The target is the transcription elongation factor GreA from Candidatus Uhrbacteria.

Target sequence: MARLTSELERLEKIERAAAAAEVRRAGEMGDFSENAGYQAAKAHLRRVNARILSLQERLKTAIPIPSGASDGTVHIGSVVEVEIAGRVTTYEILGSQESDPSRGRISYLSPLGAALMGRATGEEIIAPSGAARIVSVR

Starting minibinder: NPPSENVKVDLEYQGILYILELKEKKTGKILAANFFEVDGKTLTPYKATGLEKLEKEEREVFLKKIEEIYEILKRIYVQ

Folding the sequences together gives this model.
């Protein structure tokens, strides 16, 4: 338990911050698609985040906590259950301009997606179709 | 067609870093990028790169999107 918490803290405070800085520095070179350094930096950050998520999941198993995003708030990539007028609908928040509402995929830029961003389970928001309550975030 | 129809903007969230990329639709080639970093309640915007190689309409599309995303992220993180 203490080992997992210490490893998670190191990853979050030291390794992830360094990996993010690496992505930003590589991006300053300006040749994104053909720059192996930029692509490698993004891949490294993804691997660090994957390790963090894996450790967070192990800690959740050892110490039960409510499920959801790592901090319980809606982010791009979140899957959110929303109750409107007694009906629960599941949405995935996309990081692109494209959406597929028939499959429950909405853009973070859509009226509903934007209203959900940063909200947590149990919060009520004003959606285009009326008052909405966030049932779950994962 | 206007040059703005040949590009799209993608946003990726990787923990503490938001990565905004302007891409050619046909190839997926990254033409420009912008970054936002989050540290708890602090949101740090960075300057976009690759803008000087863009056509004017492409640049305007990207700059407008950067502004839109910045306003959304401020609402989420800056309280």

All structures and effects on binding described here come from computer modelling, not from measurement.

## Candidate 1: E21I, R75M

Binder E21 hydrogen-bonds to target Y38 and forms a salt bridge with target K42. Binder R75 hydrogen-bonds to the backbone of target A114, close to the like-charged R119. The candidate ranks far lower, and the model cannot place it reliably. Neither hydrophobic replacement can make those polar bonds, though which loss matters more is unclear.

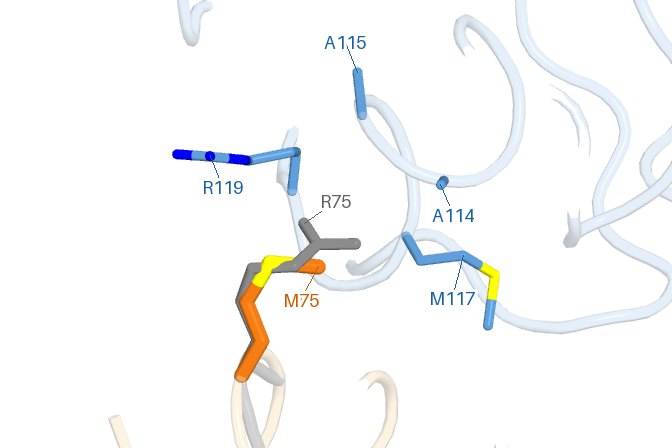
R75M (old side chain gray, new orange) is overlaid on the parent's pose near target A114, A115, M117 and R119 (blue). Here and below, any dashes link polar atoms that lie close in one sampled model; some don't hold up in repeat predictions, and the text doesn't count them.

## Candidate 2: L31G

L31, in the binder's third strand, only grazes target F32. Predicted binding is much weaker, with no dependable pose. So faint a contact does not explain this, but glycine may destabilize the strand.

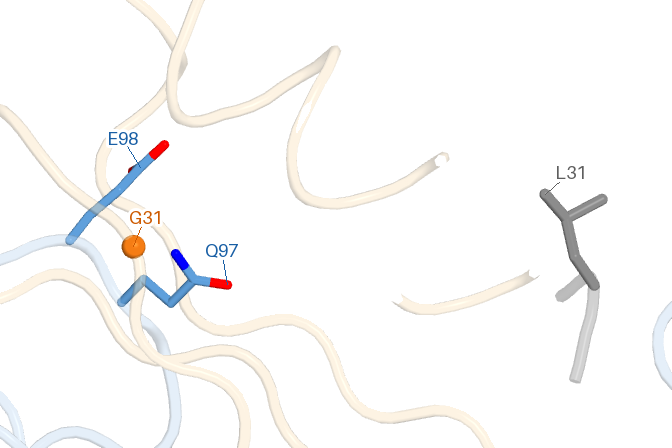
L31G is overlaid on the parent's pose, with target Q97 and E98.

## Candidate 3: A33V

A33, in the same strand, rests against target F32. This candidate ranks higher and becomes the parent sequence. Valine reaches target G27 as well, and binder T49 joins the packing on F32. A larger hydrophobic side chain that suits strands probably fits better here, even though binder L11 and T49 lose hydrogen bonds to the target's backbone.

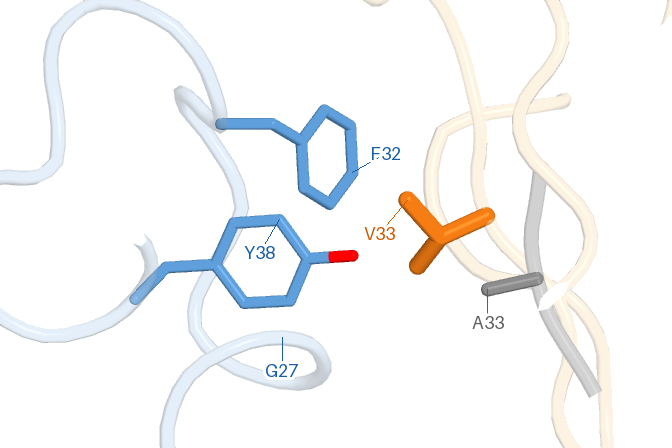
A33V is shown with target G27, F32 and Y38.

## Candidate 4: F35P, T49N

Binder F35 covers target V23, R24 and G27, while T49, in a loop, touches target E28 and F32. The result is a poorer predicted binder. Asparagine adds contact with G27, but proline touches only R24. Losing the aromatic ring and disturbing the third strand are plausible causes, although the edits are not separated.

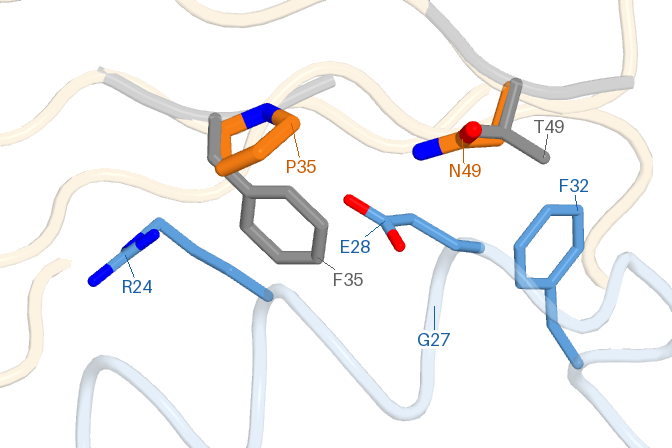
F35P and T49N are shown with target R24, G27, E28 and F32, the old binder overlaid on the new pose.

## Candidate 5: L17I, Y46W

L17, in the binder's second strand, packs against target A20, V23, R24 and L45. Binder Y46 lies against R24 and hydrogen-bonds to it. The ranking is essentially unchanged, and the parent stays. Isoleucine retains only A20, and tryptophan packs on R24 without the hydrogen bond. The binder shifts, and new contacts with target A115 and I126 may offset these losses.

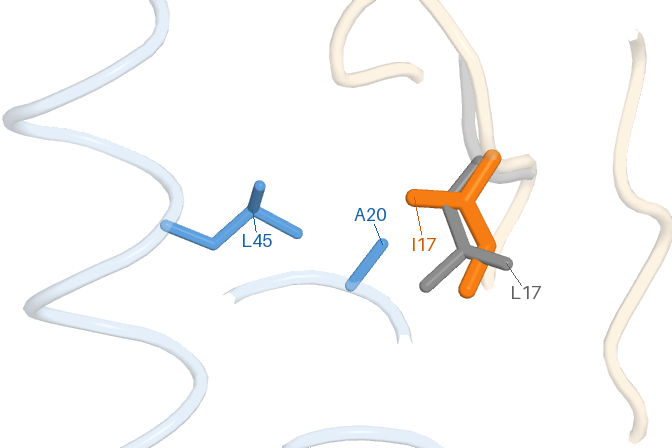
L17I is shown with target A20 and L45, the old binder overlaid on the new pose.

## Candidate 6: E12D, L17I, I19L, E21F

Binder E12 and E21 form salt bridges with target R46 and K42, respectively, and E21 also bonds to target Y38. Binder L17 fills the patch around target V23, which I19 just brushes. The candidate is far inferior by the score, with no reliable placement. L17I was tolerated alongside Y46W, so suspicion falls more on shortening one acid and removing the other.

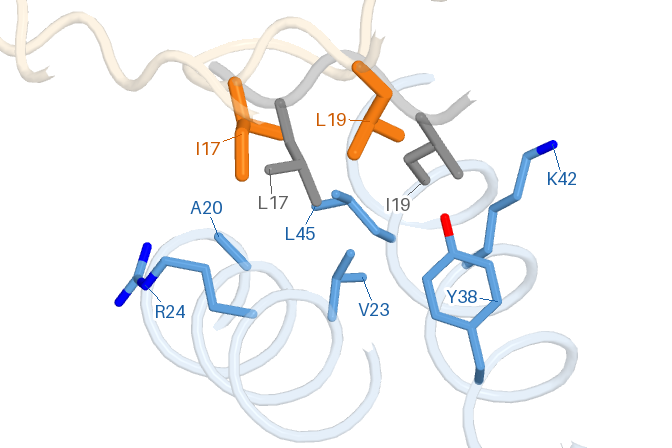
L17I and I19L are shown with target A20, V23, R24, Y38, K42 and L45.

## Candidate 7: E37Q, D39E, T49E, I69T

Binder E37 forms a salt bridge with target R24, and T49 touches target E28 and F32. Binder D39 and I69 have no persistent target contact. Predicted binding is stronger, and all four edits are kept.

Q37 hydrogen-bonds to R24, while E39 stays clear of the target. E49 adds contact with target G27 but brings its charge near E28. T69 packs on target Y108 and hydrogen-bonds to it, and binder V9 gains a backbone pairing with target Q97. These new bonds may explain the gain, but no single edit can be credited.

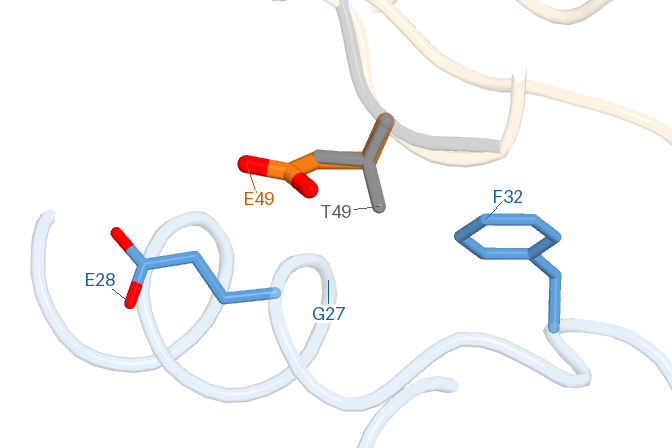
T49E is shown with target G27, E28 and F32, the old binder overlaid on the new pose.

## Candidate 8: Q14L

Q14, in the binder's first strand, lies on target L45 and R46 and hydrogen-bonds to target N49. The edit ranks worse. Leucine keeps the packing but not the hydrogen bonds, and as the binder shifts, its V9 parts from target Q97. The amide probably helps set the binder's position.

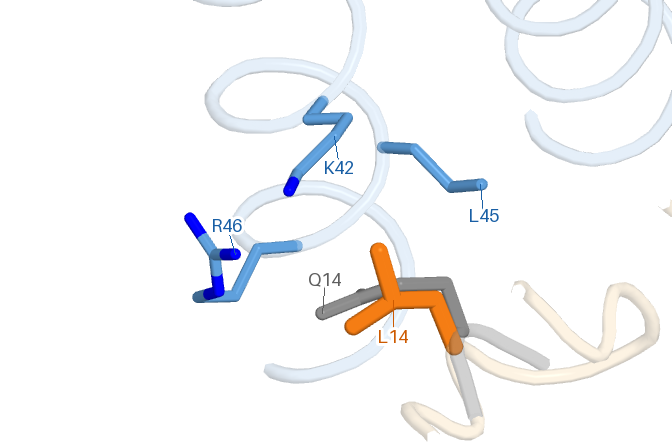
Q14L is shown with target K42, L45 and R46, the old binder overlaid on the new pose.

## Candidate 9: K65P

K65, in the binder's helix, makes glancing contact with target Q97 and L109. Predicted binding weakens. Proline has no lasting contact, and the binder moves, again losing the pairing of its V9 with Q97. A distorted helix seems a likelier cause than the missing lysine contacts.

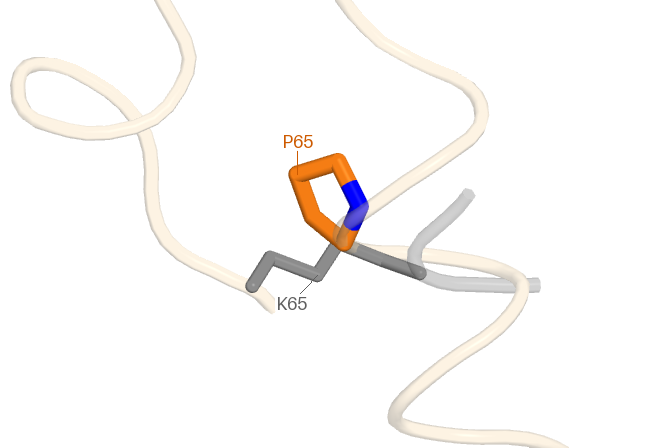
K65P is shown with the old binder overlaid on the new pose and no target residue close enough to draw.

## Candidate 10: I30M

In a binder loop, I30 packs against target F32 and shares a hydrogen bond, involving backbone, with target S33. This candidate ranks much lower and finds no trustworthy pose. Methionine is also hydrophobic, so isoleucine's compact, branched shape may be what matters.

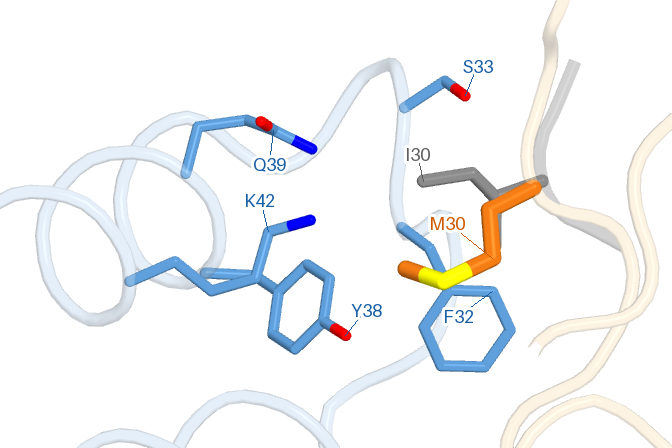
I30M is overlaid on the parent's pose, with target F32, S33, Y38, Q39 and K42.

## Candidate 11: D10E, Y13P

In the binder's first strand, D10 skims target G95, S96 and Q97, and Y13 rests on target H75. Together the edits give a poorer predicted binder. E10 brushes only G95, P13 leaves H75, and binder Y18 loses its hydrogen bond to H75. Either edit could be unsettling this edge of the sheet.

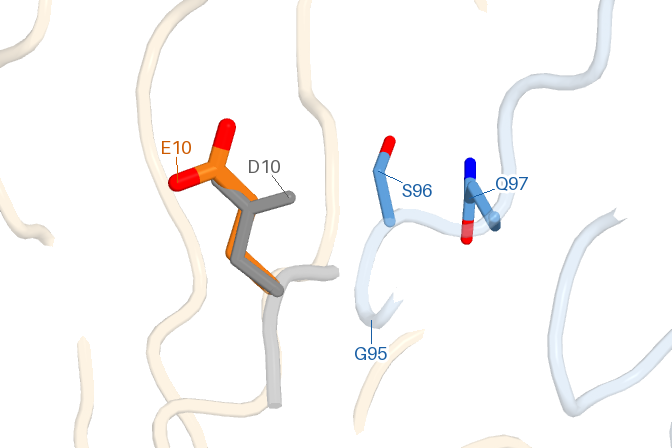
D10E is shown with target G95, S96 and Q97.

## Candidate 12: D10E

Here the aspartate beside target G95 to Q97 is lengthened on its own. Predicted binding is far weaker, and the placement is uncertain. This position appears to prefer the shorter acid, but the contacts explain neither the size of the drop nor why it was milder with Y13P.

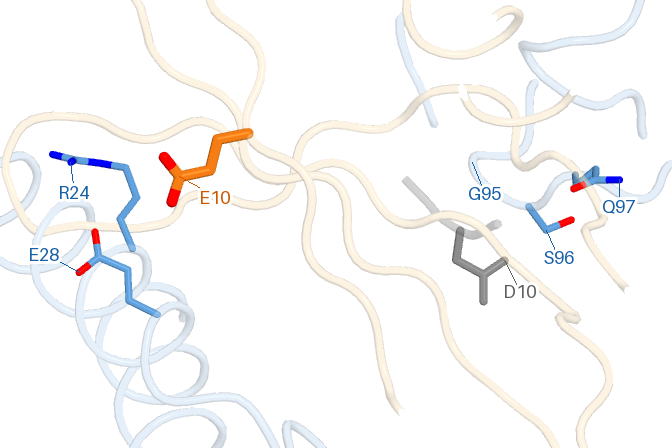
D10E is overlaid on the parent's pose, with target R24, E28, G95, S96 and Q97.

## Candidate 13: L11P, Y18F, K25L, A32L

Binder L11 packs on target I76, G95 and Y108 and pairs backbone to backbone with G95. Binder Y18 hydrogen-bonds to target H75, K25 forms a salt bridge with target E98, and A32 grazes target F32. The candidate ranks far worse, without a credible pose. Proline lacks a backbone NH, phenylalanine the hydroxyl and leucine the charge, so several losses could contribute.

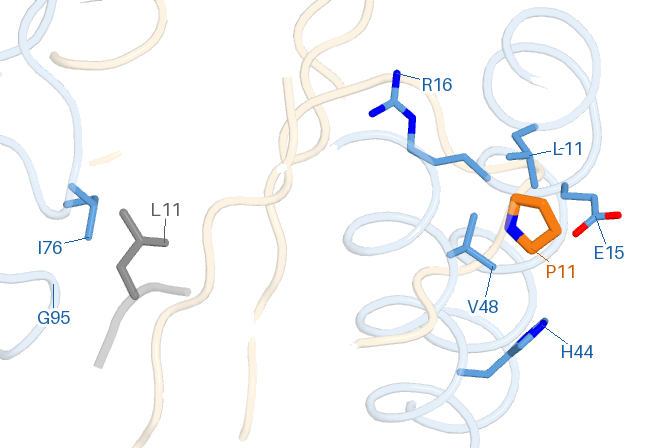
L11P is overlaid on the parent's pose, with the target's own L11, E15, R16, H44, V48, I76 and G95.

## Candidate 14: K8F, E58Q

K8, in the binder's first strand, hardly reaches target Q97, and E58, in its helix, has no consistent target contact. The candidate is superior by the score and becomes the parent sequence. F8 packs against target Q97 and E98, and binder D10 gains a hydrogen bond to target S96, though contacts with target M117 are lost. Q58 remains off the interface, making the ring the likelier, but unproven, source of the gain.

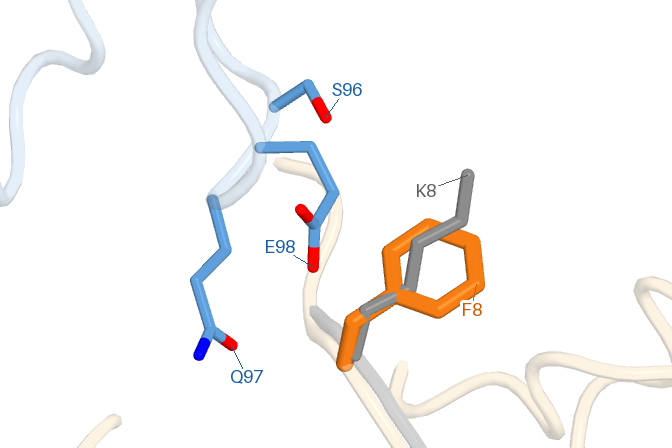
K8F is shown with target S96, Q97 and E98.

## Candidate 15: E49L

Binder E49 lies on target G27, E28 and F32, with its negative charge close to that of E28. This edit yields a better predicted binder and is carried forward. Leucine touches the same residues, probably relieving the repulsion while offering F32 a more hydrophobic partner.

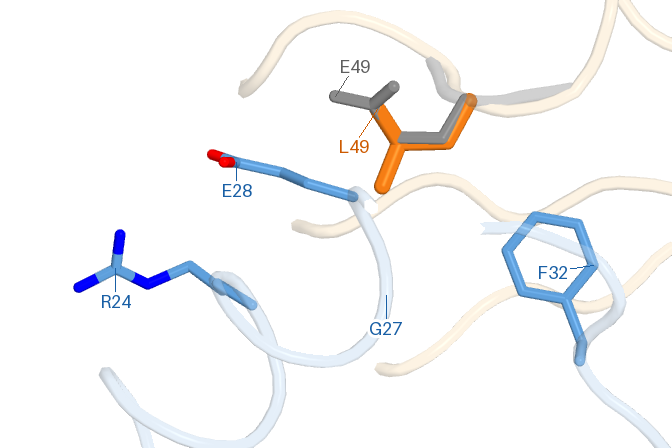
E49L is shown with target R24, G27, E28 and F32.

## Candidate 16: L11Q, L17V

Binder L11 sits against target I76, G95 and Y108, bonded to the backbone of G95, and L17 spans target A20, V23, R24 and L45. The pair ranks far lower. In a shifted pose, Q11 meets target P128 instead, V17 keeps only A20 and L45, and binder V9 separates from target Q97. Making one hydrophobic anchor polar while shrinking another probably unseats the binder.

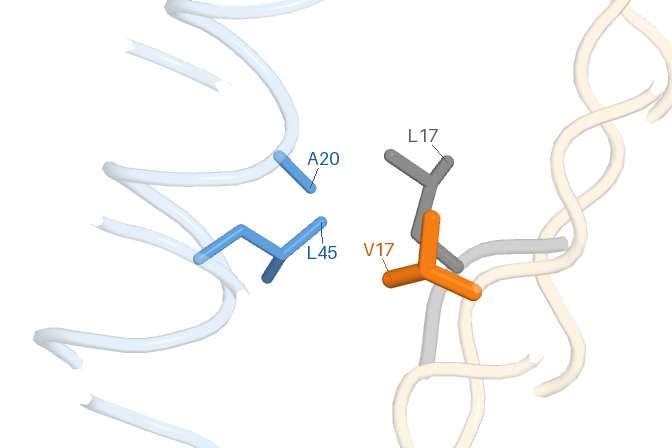
L17V is shown with target A20 and L45, the old binder overlaid on the new pose.

## Candidate 17: F8S

Binder F8 rests against target Q97. With serine, predicted binding is weaker. Serine still touches Q97, and the binder's helix regains contacts with target M117, but these apparently cannot replace the ring's broad surface. This supports a role for K8F in the earlier gain.

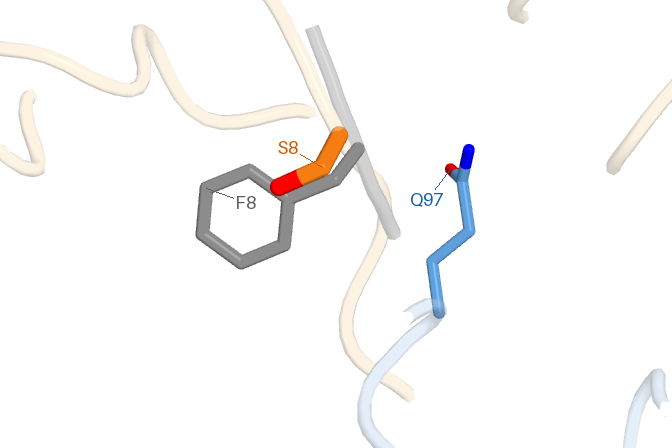
F8S is shown with target Q97.

## What the predictions favor

The best design is candidate 15, which ranks far above the start and has a confidently modelled interface. It carries K8F, A33V, E37Q, D39E, T49L, E58Q and I69T.

Final sequence: NPPSENVFVDLEYQGILYILELKEKKTGKILAVNFFQVEGKTLTPYKALGLEKLEKEQREVFLKKIEETYEILKRIYVQ

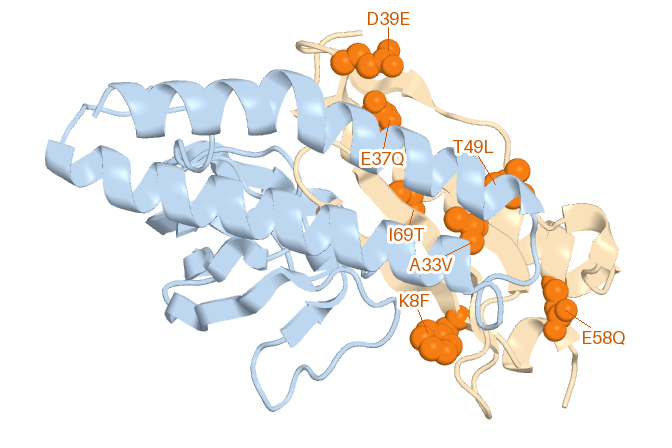
The final complex shows the target in pale blue and the binder in pale orange, with side chains that differ from the start as orange spheres.

The predictions favor a first strand whose V9 and L11 pair with the backbone of target Q97 and G95. Along it, they prefer an aromatic ring at binder position 8, aspartate at 10 and glutamine at 14. Leucine at 11 also looks important, though it was only changed alongside other residues.

Around target F32, they favor hydrophobic side chains of the right shape: isoleucine at binder position 30, valine at 33 and leucine at 49. Binder L17 and F35 cover the target helix around V23 and R24. The polar contacts of the best design include binder E12 with target R46, E21 with target Y38 and K42, Q37 with target R24, and T69 with target Y108. Evidence for these packing and polar contacts, apart from those at 30, 33 and 49, comes only from combined edits.

The predictions argue against proline in the binder's strands or helix, glycine at 31, and a negative charge facing target E28. Even conservative edits such as D10E and I30M can cost much of the predicted binding.